# Mutating a minibinder against bacterial shikimate 5-dehydrogenase

Target, bacterial shikimate 5-dehydrogenase: MSDLFKIPLNTKTKLLFSTSGSNSSIQRHNTAIQKLDFNLCYFTFSGEISAQIYTDAIRAPFVNGGTVTAHNGLKSKVIPFLDYVEPLAKQTLAVNTIINKDGKLYGYNTDCYGLHTALTKGIKESKQDIKTAIIYGNGGVSGVAFKVLQDLGIKVTIVGRNADKVAQKRKELGIENIPHFEAPYDLVIDATPISSSPELEQNTQFIDLVKHAKIVFCHAMPEKDNKKNYLLEYCNQNGIFYISGEDMYIAQLIKQYKLYFENLDSQRKITEEDIIEAWGL

Starting minibinder: MKIKYREFDFSKPEGIEKYKEALEKIEKEVEEGELSLEEALENIQQILFALIRGNKDIPKDETDELYLKGLKLLHQLDIAIIEEEEEE

Structure prediction before any mutation:
């Protein structure tokens, strides 16, 4: 019998409690945690759970923290139940990471850190001067993108195929009074699933934005689902620099697990390289 | 078998006994082929969540014991799933 846990499970083992996840994600996270010799067990809940019930549960003394997934608005719904919410999570109205420190809950939005890191890296590697950006769509990443682009000093606007949904997103972000601007946009943020559409080039609004862009960031990762990424192909064929949503995922994962590990053992130093190696990233 | 976390009331001794019996039943039904490993994992997730939710109604030393029992079963199921996938 293989021993999955180098540190045998015991009464001092603490949980990382995710609001959703697959069996393969349980295995992946626990394998990496054990490679790094932390006494943590990654645990998911596959049923329906309210924000109140979830946050009450993760206050238990044997819970180190939890992950809030993009599901039923939970990332925003948990906020009223937290004892502390970092400024980025307040501004984006979303928490994906909760730390339980002595029964007090601290909320973070590592998606903001992930996108900021991915864009900063990609802009530097492209050697492009990025002054303007447009967010295409009203998907879950659009609010994160708006805030991150403002923090980077990049002038940003948002559009999409459904004007009512775009107007609602602007209201949610508190930017109803920030005027739309027209310009060639240096950076296009694709906050939609359009990258996997074989009819990508028939969306003339979107393609017109992309063909004039210096950089395209695409949150969706169709290739992880064994789907063709038509947007990546288009960008490669037309010399447009492409930043993958994988860069955002990796960066947010690193930040998230640093928070969990530092909460468990503040004296232990963990580097980004340690996490990259343990997760096989 | 389909366990729901709301079935457990730890303010009563019957709730603690139901927790222990549920863990044993999951093991037995997996061994007998009446539960798949994935169904068993979902059931243990509900049981652990019930304990997490209700831990304040249980003395701490008993809570620790119940928690460890549930955690060990979760670990055994994870190992079994890994081994089943590797046999392909």
């Amino acid at each position: 019998m293989s021993d999955l846990f180098k540190i045998p499970l015991n009464t001092k083992t603490k949980l990382l409690f995710s609001t959703s996840g697959s069996n393969s994600s349980i295995q992946r996270h626990n394998t990496a945690i054990q490679k790094l010799d932390f006494n943590l067990c990654y645990f998911t809940f596959s049923g329906e759970i309210s924000a109140q019930i979830y946050t009450d549960a993760i206050r238990a003394p044997f819970v180190n923290g939890g992950t809030v997934t993009a599901h039923n608005g939970l990332k925003s719904k948990v906020i009223p139940f937290l004892d502390y919410v970092e400024p980025l999570a307040k501004q984006t109205l979303a928490v994906n990471t909760i730390i339980n420190k002595d029964g007090k809950l601290y909320g973070y939005n590592t998606d903001c850190y992930g996108l900021h890191t991915a864009l900063t890296k990609g802009i530097k590697e492209s050697k492009q001067d990025i002054k303007t950006a447009i967010i295409y769509g009203n998907g879950g990443v659009s609010g994160v993108a708006f805030k991150v682009l403002q923090d980077l000093g990049i002038k940003v606007t948002i559009v999409g195929r459904n004007a009512d949904k775009v107007a609602q997103k602007r209201k949610e972000l508190g930017i109803e009074n920030i005027p739309h601007f027209e310009a060639p946009y240096d950076l296009v943020i694709d906050a939609t699933p359009i990258s996997s559409s074989p009819e990508l080039e028939q969306n003339t609004q979107f393609i017109d934005l992309v063909k004039h862009a210096k950089i395209v960031f695409c949150h969706a990762m169709p290739e992880k689902d064994n789907k063709k990424n038509y947007l990546l192909e288009y960008c490669n064929q037309n010399g447009i620099f492409y930043i993958s949503g994988e860069d955002m995922y990796i960066a947010q994962l690193i930040k998230q697990y640093k928070l969990y590990f530092e909460n468990l053992d503040s004296q232990r130093k963990i580097t980004e390289e340690d996490i990259i190696e343990a997760w096989g990233l | 078998m389909k366990i729901k976390y709301r079935e457990f009331d730890f303010s009563k001794p019957e709730g603690i006994e139901k927790y222990k019996e549920a863990l044993e039943k999951i093991e037995k039904e997996v061994e007998e082929g009446e539960l798949s490993l994935e169904e068993a994992l979902e059931n243990i997730q509900q049981i652990l969540f019930a304990l997490i939710r209700g831990n304040k109604d249980i003395p701490k030393d008993e809570t620790d014991e119940l928690y460890l029992k549930g955690l060990k079963l979760l670990h055994q199921l994870d190992i079994a799933i890994i081994e089943e996938e590797e046999e392909e």

All structures and binding outcomes here were computed rather than measured.

## 1. N55H

Relative to the starting design, N55H was predicted to bind better. In the binder's second helix, N55 had rested against F62 in a target loop. Histidine kept that contact and reached the neighbouring A60 and P61, probably because its flat ring covered more of this nonpolar surface than a small amide could. Binder L68 and I79 also picked up target L9 and L4, respectively. N55H was carried forward.

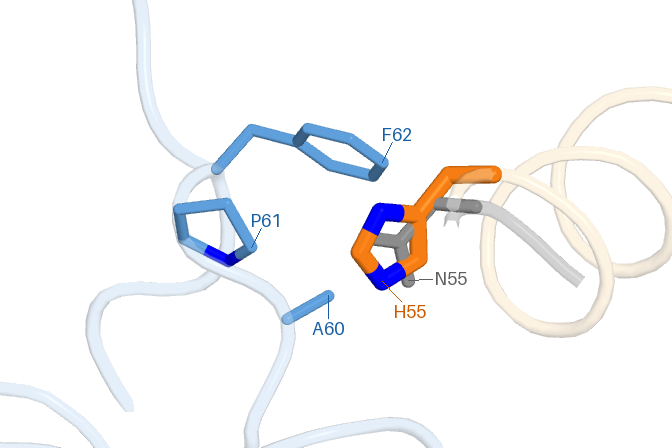
N55H beside target A60, P61 and F62, with the old side chain in gray, the new one in orange and target residues in blue. Each close-up shows one of several predicted models, with close polar atoms joined by dashes; some don't hold up in repeat predictions, and the text doesn't count them.

## 2. K72M

As for K72M, predicted binding suffered badly. Lysine and methionine both lay against target L9 from the binder's third helix, and binder Y67 and L74 even gained contacts with target T11 and F43. The contacts did not explain the drop, though losing the positive charge may have mattered. K72 stayed.

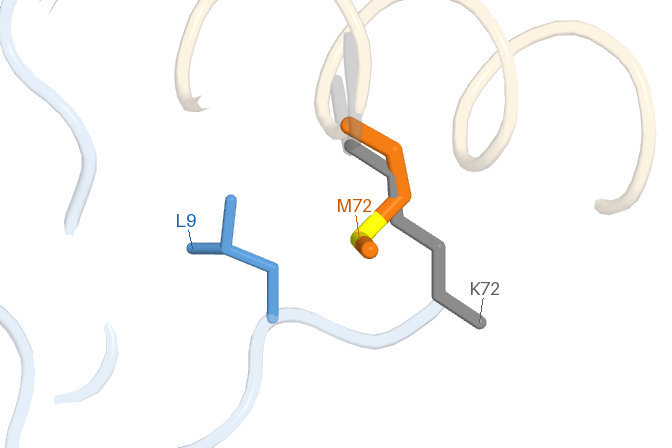
K72M shown with target L9.

## 3. R53L

The R53L change seemed to do little to predicted binding. Binder R53, in the second helix, had only grazed target I53, whereas leucine packed against both I53 and A57 on a target helix. Meanwhile, binder L41 and E42 lost target N23 and S46. Those losses may have offset the new hydrophobic packing, and the mutation was not kept.

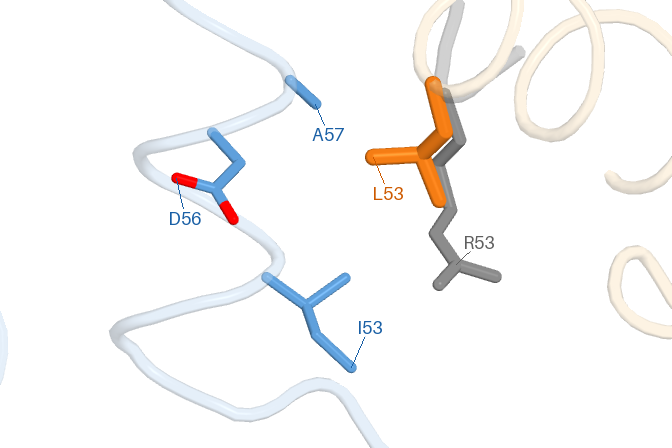
R53L with target I53, D56 and A57.

## 4. Q46H

The computed affinity with Q46H trailed that of the best design so far. Like glutamine, histidine at this second-helix position leaned on target F45, and it added a hydrogen bond to the backbone of target S46. The contacts offered no clear reason for the decline, but an extra hydrogen bond need not pay off when it replaces bonds to water. The design still carried only N55H.

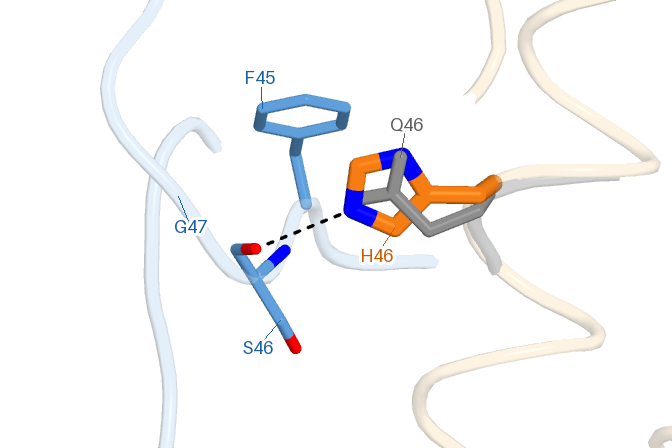
Q46H near target F45, S46 and G47.

## 5. Q46H/T63A/I79V

With Q46H/T63A/I79V in place, predicted binding rose. Binder H46 packed against target F45, this time without its backbone hydrogen bond. In the third helix, A63 only brushed target F62, as threonine had, and V79 traded isoleucine's packing on target L4 for a faint contact with F5.

Elsewhere, binder Q45 gained a hydrogen bond to the backbone of target S46 and binder L74 packed against target F43, while binder L41 and E42 lost N23 and S46. Since Q46H alone had fared worse, the gain presumably depended on one or both of its companions, perhaps through a subtle reseating of the helices. No single mutation could be credited, and all three were carried forward.

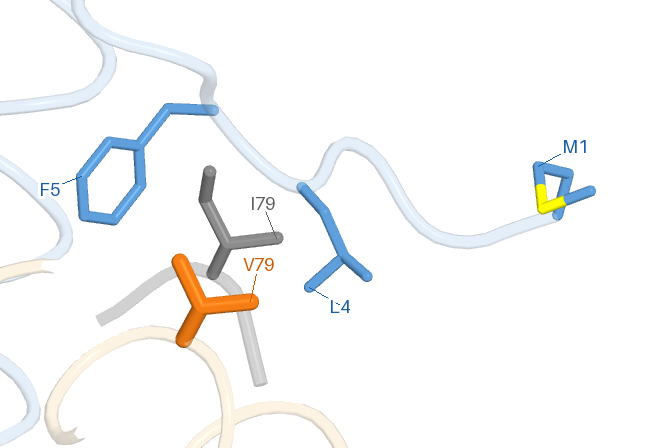
I79V with target M1, L4 and F5.

## 6. I82A

Next came I82A, which left predicted binding about where it was. Late in the binder's third helix, I82 had packed against target L4, F5 and Q27. Alanine retained only Q27, and binder H75 lost target I7. Giving up this packing at so little cost suggested that the position contributed little. I82 remained.

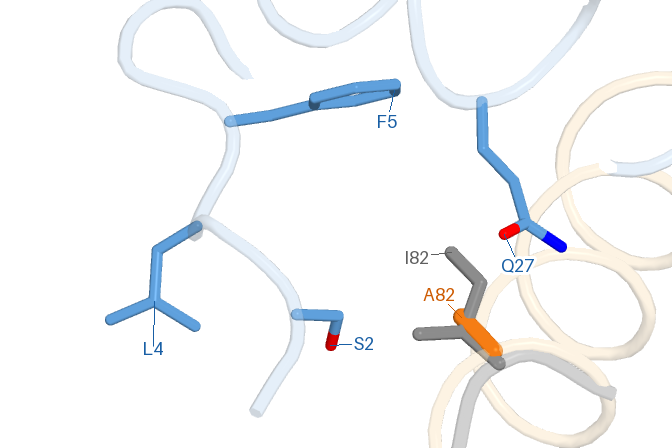
I82A alongside target S2, L4, F5 and Q27.

## 7. R53L

Compared with the best design so far, now the one from step 5, R53L probably bound about the same. Arginine had skimmed target I53 and A57, while leucine settled against both and against D56. As in step 3, closer packing on this target helix brought no clear benefit, so R53 stayed.

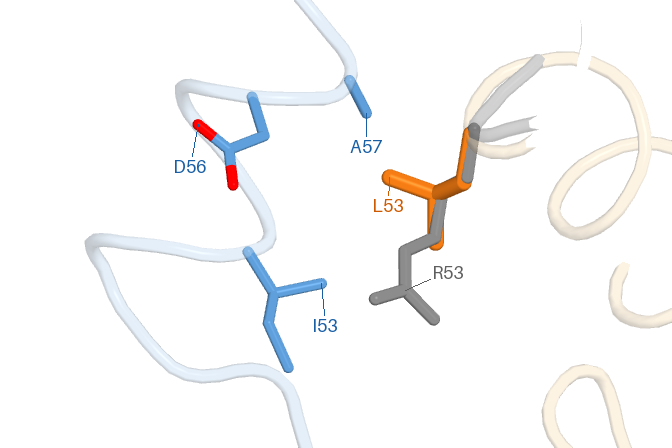
R53L in the step 5 design, with target I53, D56 and A57.

## 8. R53H/A63D/D64R

In the case of R53H/A63D/D64R, modelled binding suffered greatly. Binder H53 packed against target D56 and A57. D63 lost alanine's light touch on target F62 and found no stable partner, while R64 lay against target T11 as aspartate had. Binder H55 also lost target P61.

A new carboxylate near the hydrophobic F62 loop could have been unfavorable, as could the charge reversal at binder position 64. These effects were not separated, and the set was dropped.

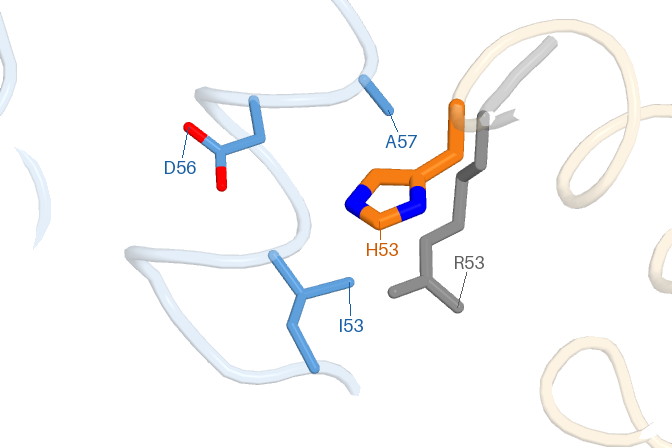
R53H next to target I53, D56 and A57.

## 9. H75V

The H75V change appeared to make little difference to computed binding. From the binder's third helix, histidine had contacted F5, I7 and L9 in the target's N-terminal loop. The smaller valine kept F5 and L9, suggesting that a compact hydrophobic group was enough there. H75 was retained.

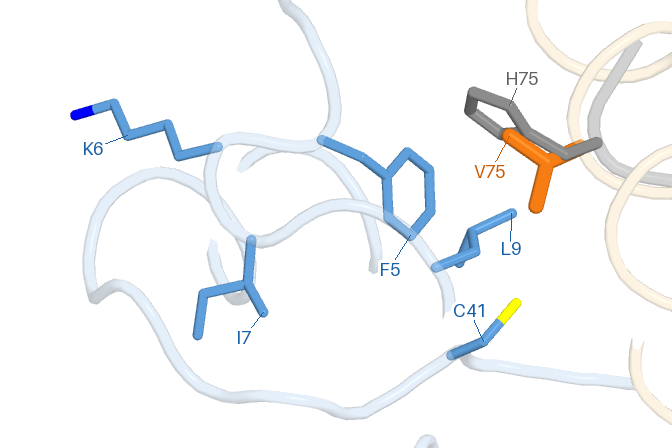
H75V with target F5, K6, I7, L9 and C41.

## 10. L48Y

The affinity predicted for L48Y fell short of the best design so far. In the binder's second helix, L48 had packed against F43 on a target strand, but tyrosine contacted target L15 instead. Binder Y5, I52 and L71 lost target F45, L15 and C41, respectively, while binder H75, D78 and V79 gained C41, I26 and K6.

This reshuffling suggested that the larger, hydroxyl-bearing ring fitted poorly where leucine had sat and disturbed the surrounding packing. L48 stayed.

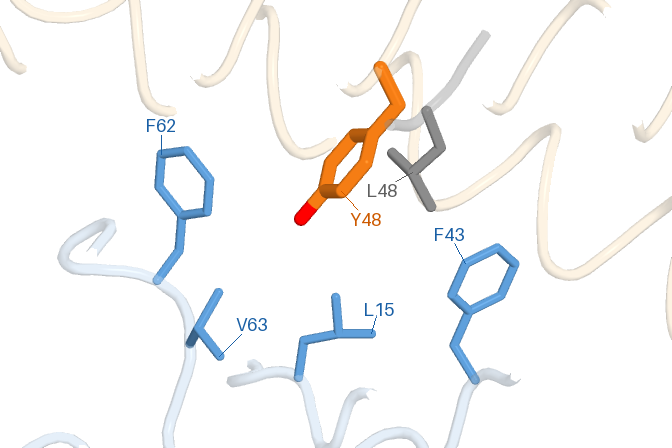
L48Y among target L15, F43, F62 and V63.

## 11. D64E

With D64E in place, predicted binding stayed roughly level. Both acids rested against T11 in a target loop, so lengthening this third-helix side chain preserved the charge without adding a partner. D64 was kept.

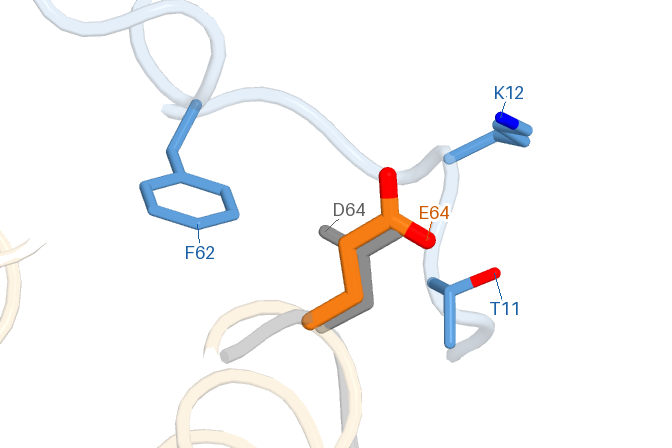
D64E near target T11, K12 and F62.

## 12. L41I/E42G/H46F

For L41I/E42G/H46F, all in the binder's second helix, predicted binding deteriorated sharply. Binder I41 lost leucine's marginal contact with target N23, G42 stayed in slight contact with target S46, and F46 packed against target F45 as histidine had. Binder Y5 lost its hold on that same F45.

These modest changes hardly accounted for so large a drop. Glycine tends to destabilize helices, and phenylalanine may have displaced Y5, but neither was tested alone. The set was discarded.

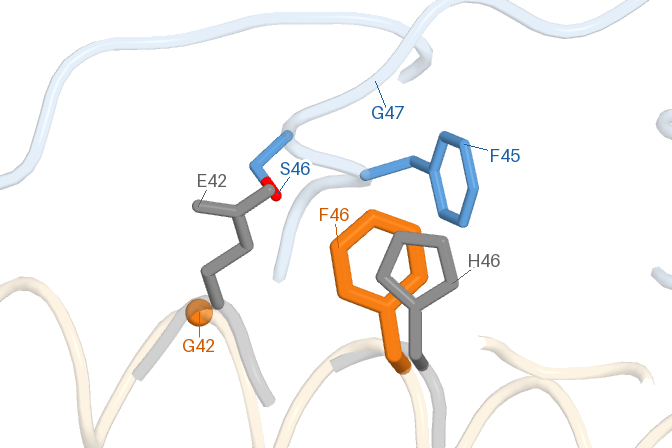
H46F and E42G with target F45, S46 and G47.

## 13. I81L

Against the best design so far, I81L was expected to bind about equally well. In the binder's third helix, isoleucine had only brushed target N23 and Q27. Leucine packed against N23, and binder E83 picked up target M1. A polar partner such as asparagine probably offered leucine little hydrophobic reward. I81 remained.

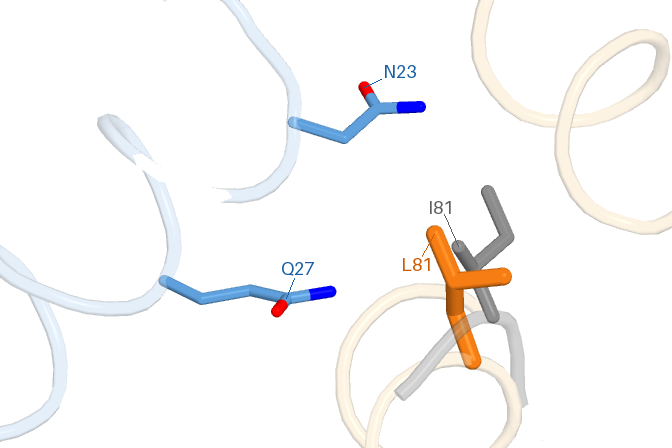
I81L beside target N23 and Q27.

## 14. F49Y/D64Y/E86Q

When it came to F49Y/D64Y/E86Q, predicted binding suffered heavily, and the binder shifted on the target. Binder F49, in the second helix, had nestled among target F17, F45, I49, I53 and A57, but tyrosine kept only F17 and F45. In the third helix, Y64 contacted target F62 in place of T11, and Q86 lost glutamate's hydrogen bond and packing with target S2.

Binder Q45 also lost its hydrogen bonds to target S46, and binder H55 exchanged target P61 for A60. Binder I52 gained target F17 and F43, evidently without compensating. Pushing a hydroxyl into F49's hydrophobic pocket was a plausible cause, though the other mutations could have contributed. None was kept.

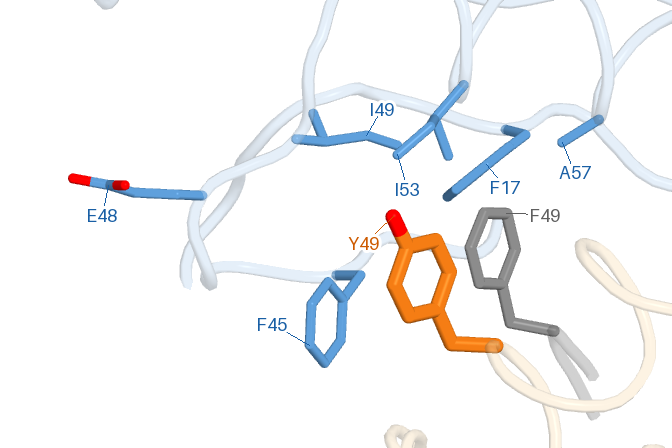
F49Y with target F17, F45, E48, I49, I53 and A57.

## The best design and what the target wants

The best design overall came from step 5 and carried Q46H/N55H/T63A/I79V. It was predicted to bind far better than the start, with a confidently modelled interface.

Final sequence: MKIKYREFDFSKPEGIEKYKEALEKIEKEVEEGELSLEEALENIQHILFALIRGHKDIPKDEADELYLKGLKLLHQLDVAIIEEEEEE

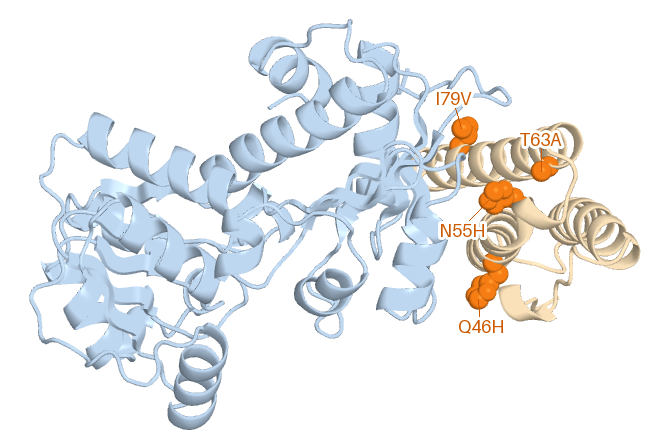
The final complex, with the target in pale blue, the binder in pale orange and side chains that differ from the start as orange spheres.

The predictions favored a hydrophobic face on the binder's second helix, with F49 in the pocket around target F17 and F45, L48 on target F43, and I52 on target L15 and A57. Beside it, histidine suited binder position 55 better than asparagine, covering target P61 and F62.

Along the third helix, binder Y67 packed against target T13, L15 and F62, L68 and L71 covered target L9, and L74 met target F43. Hydrogen bonds ran from binder Q45 to target T44 and S46, from Y67 to the target T13 backbone, and from E86 to target S2. Of these binder residues, only E86 was mutated, and never alone, so their importance was inferred from the structures.

The predictions also favored lysine over methionine at binder position 72, and supported H46 only together with T63A/I79V. Either acid served at binder position 64, and positions 53, 75, 81 and 82 tolerated the single swaps tried without clear gain. They argued against tyrosine at binder position 48 and, less certainly because these came in combinations, against a hydroxyl at 49, glycine at 42 and altered charges at 63 and 64.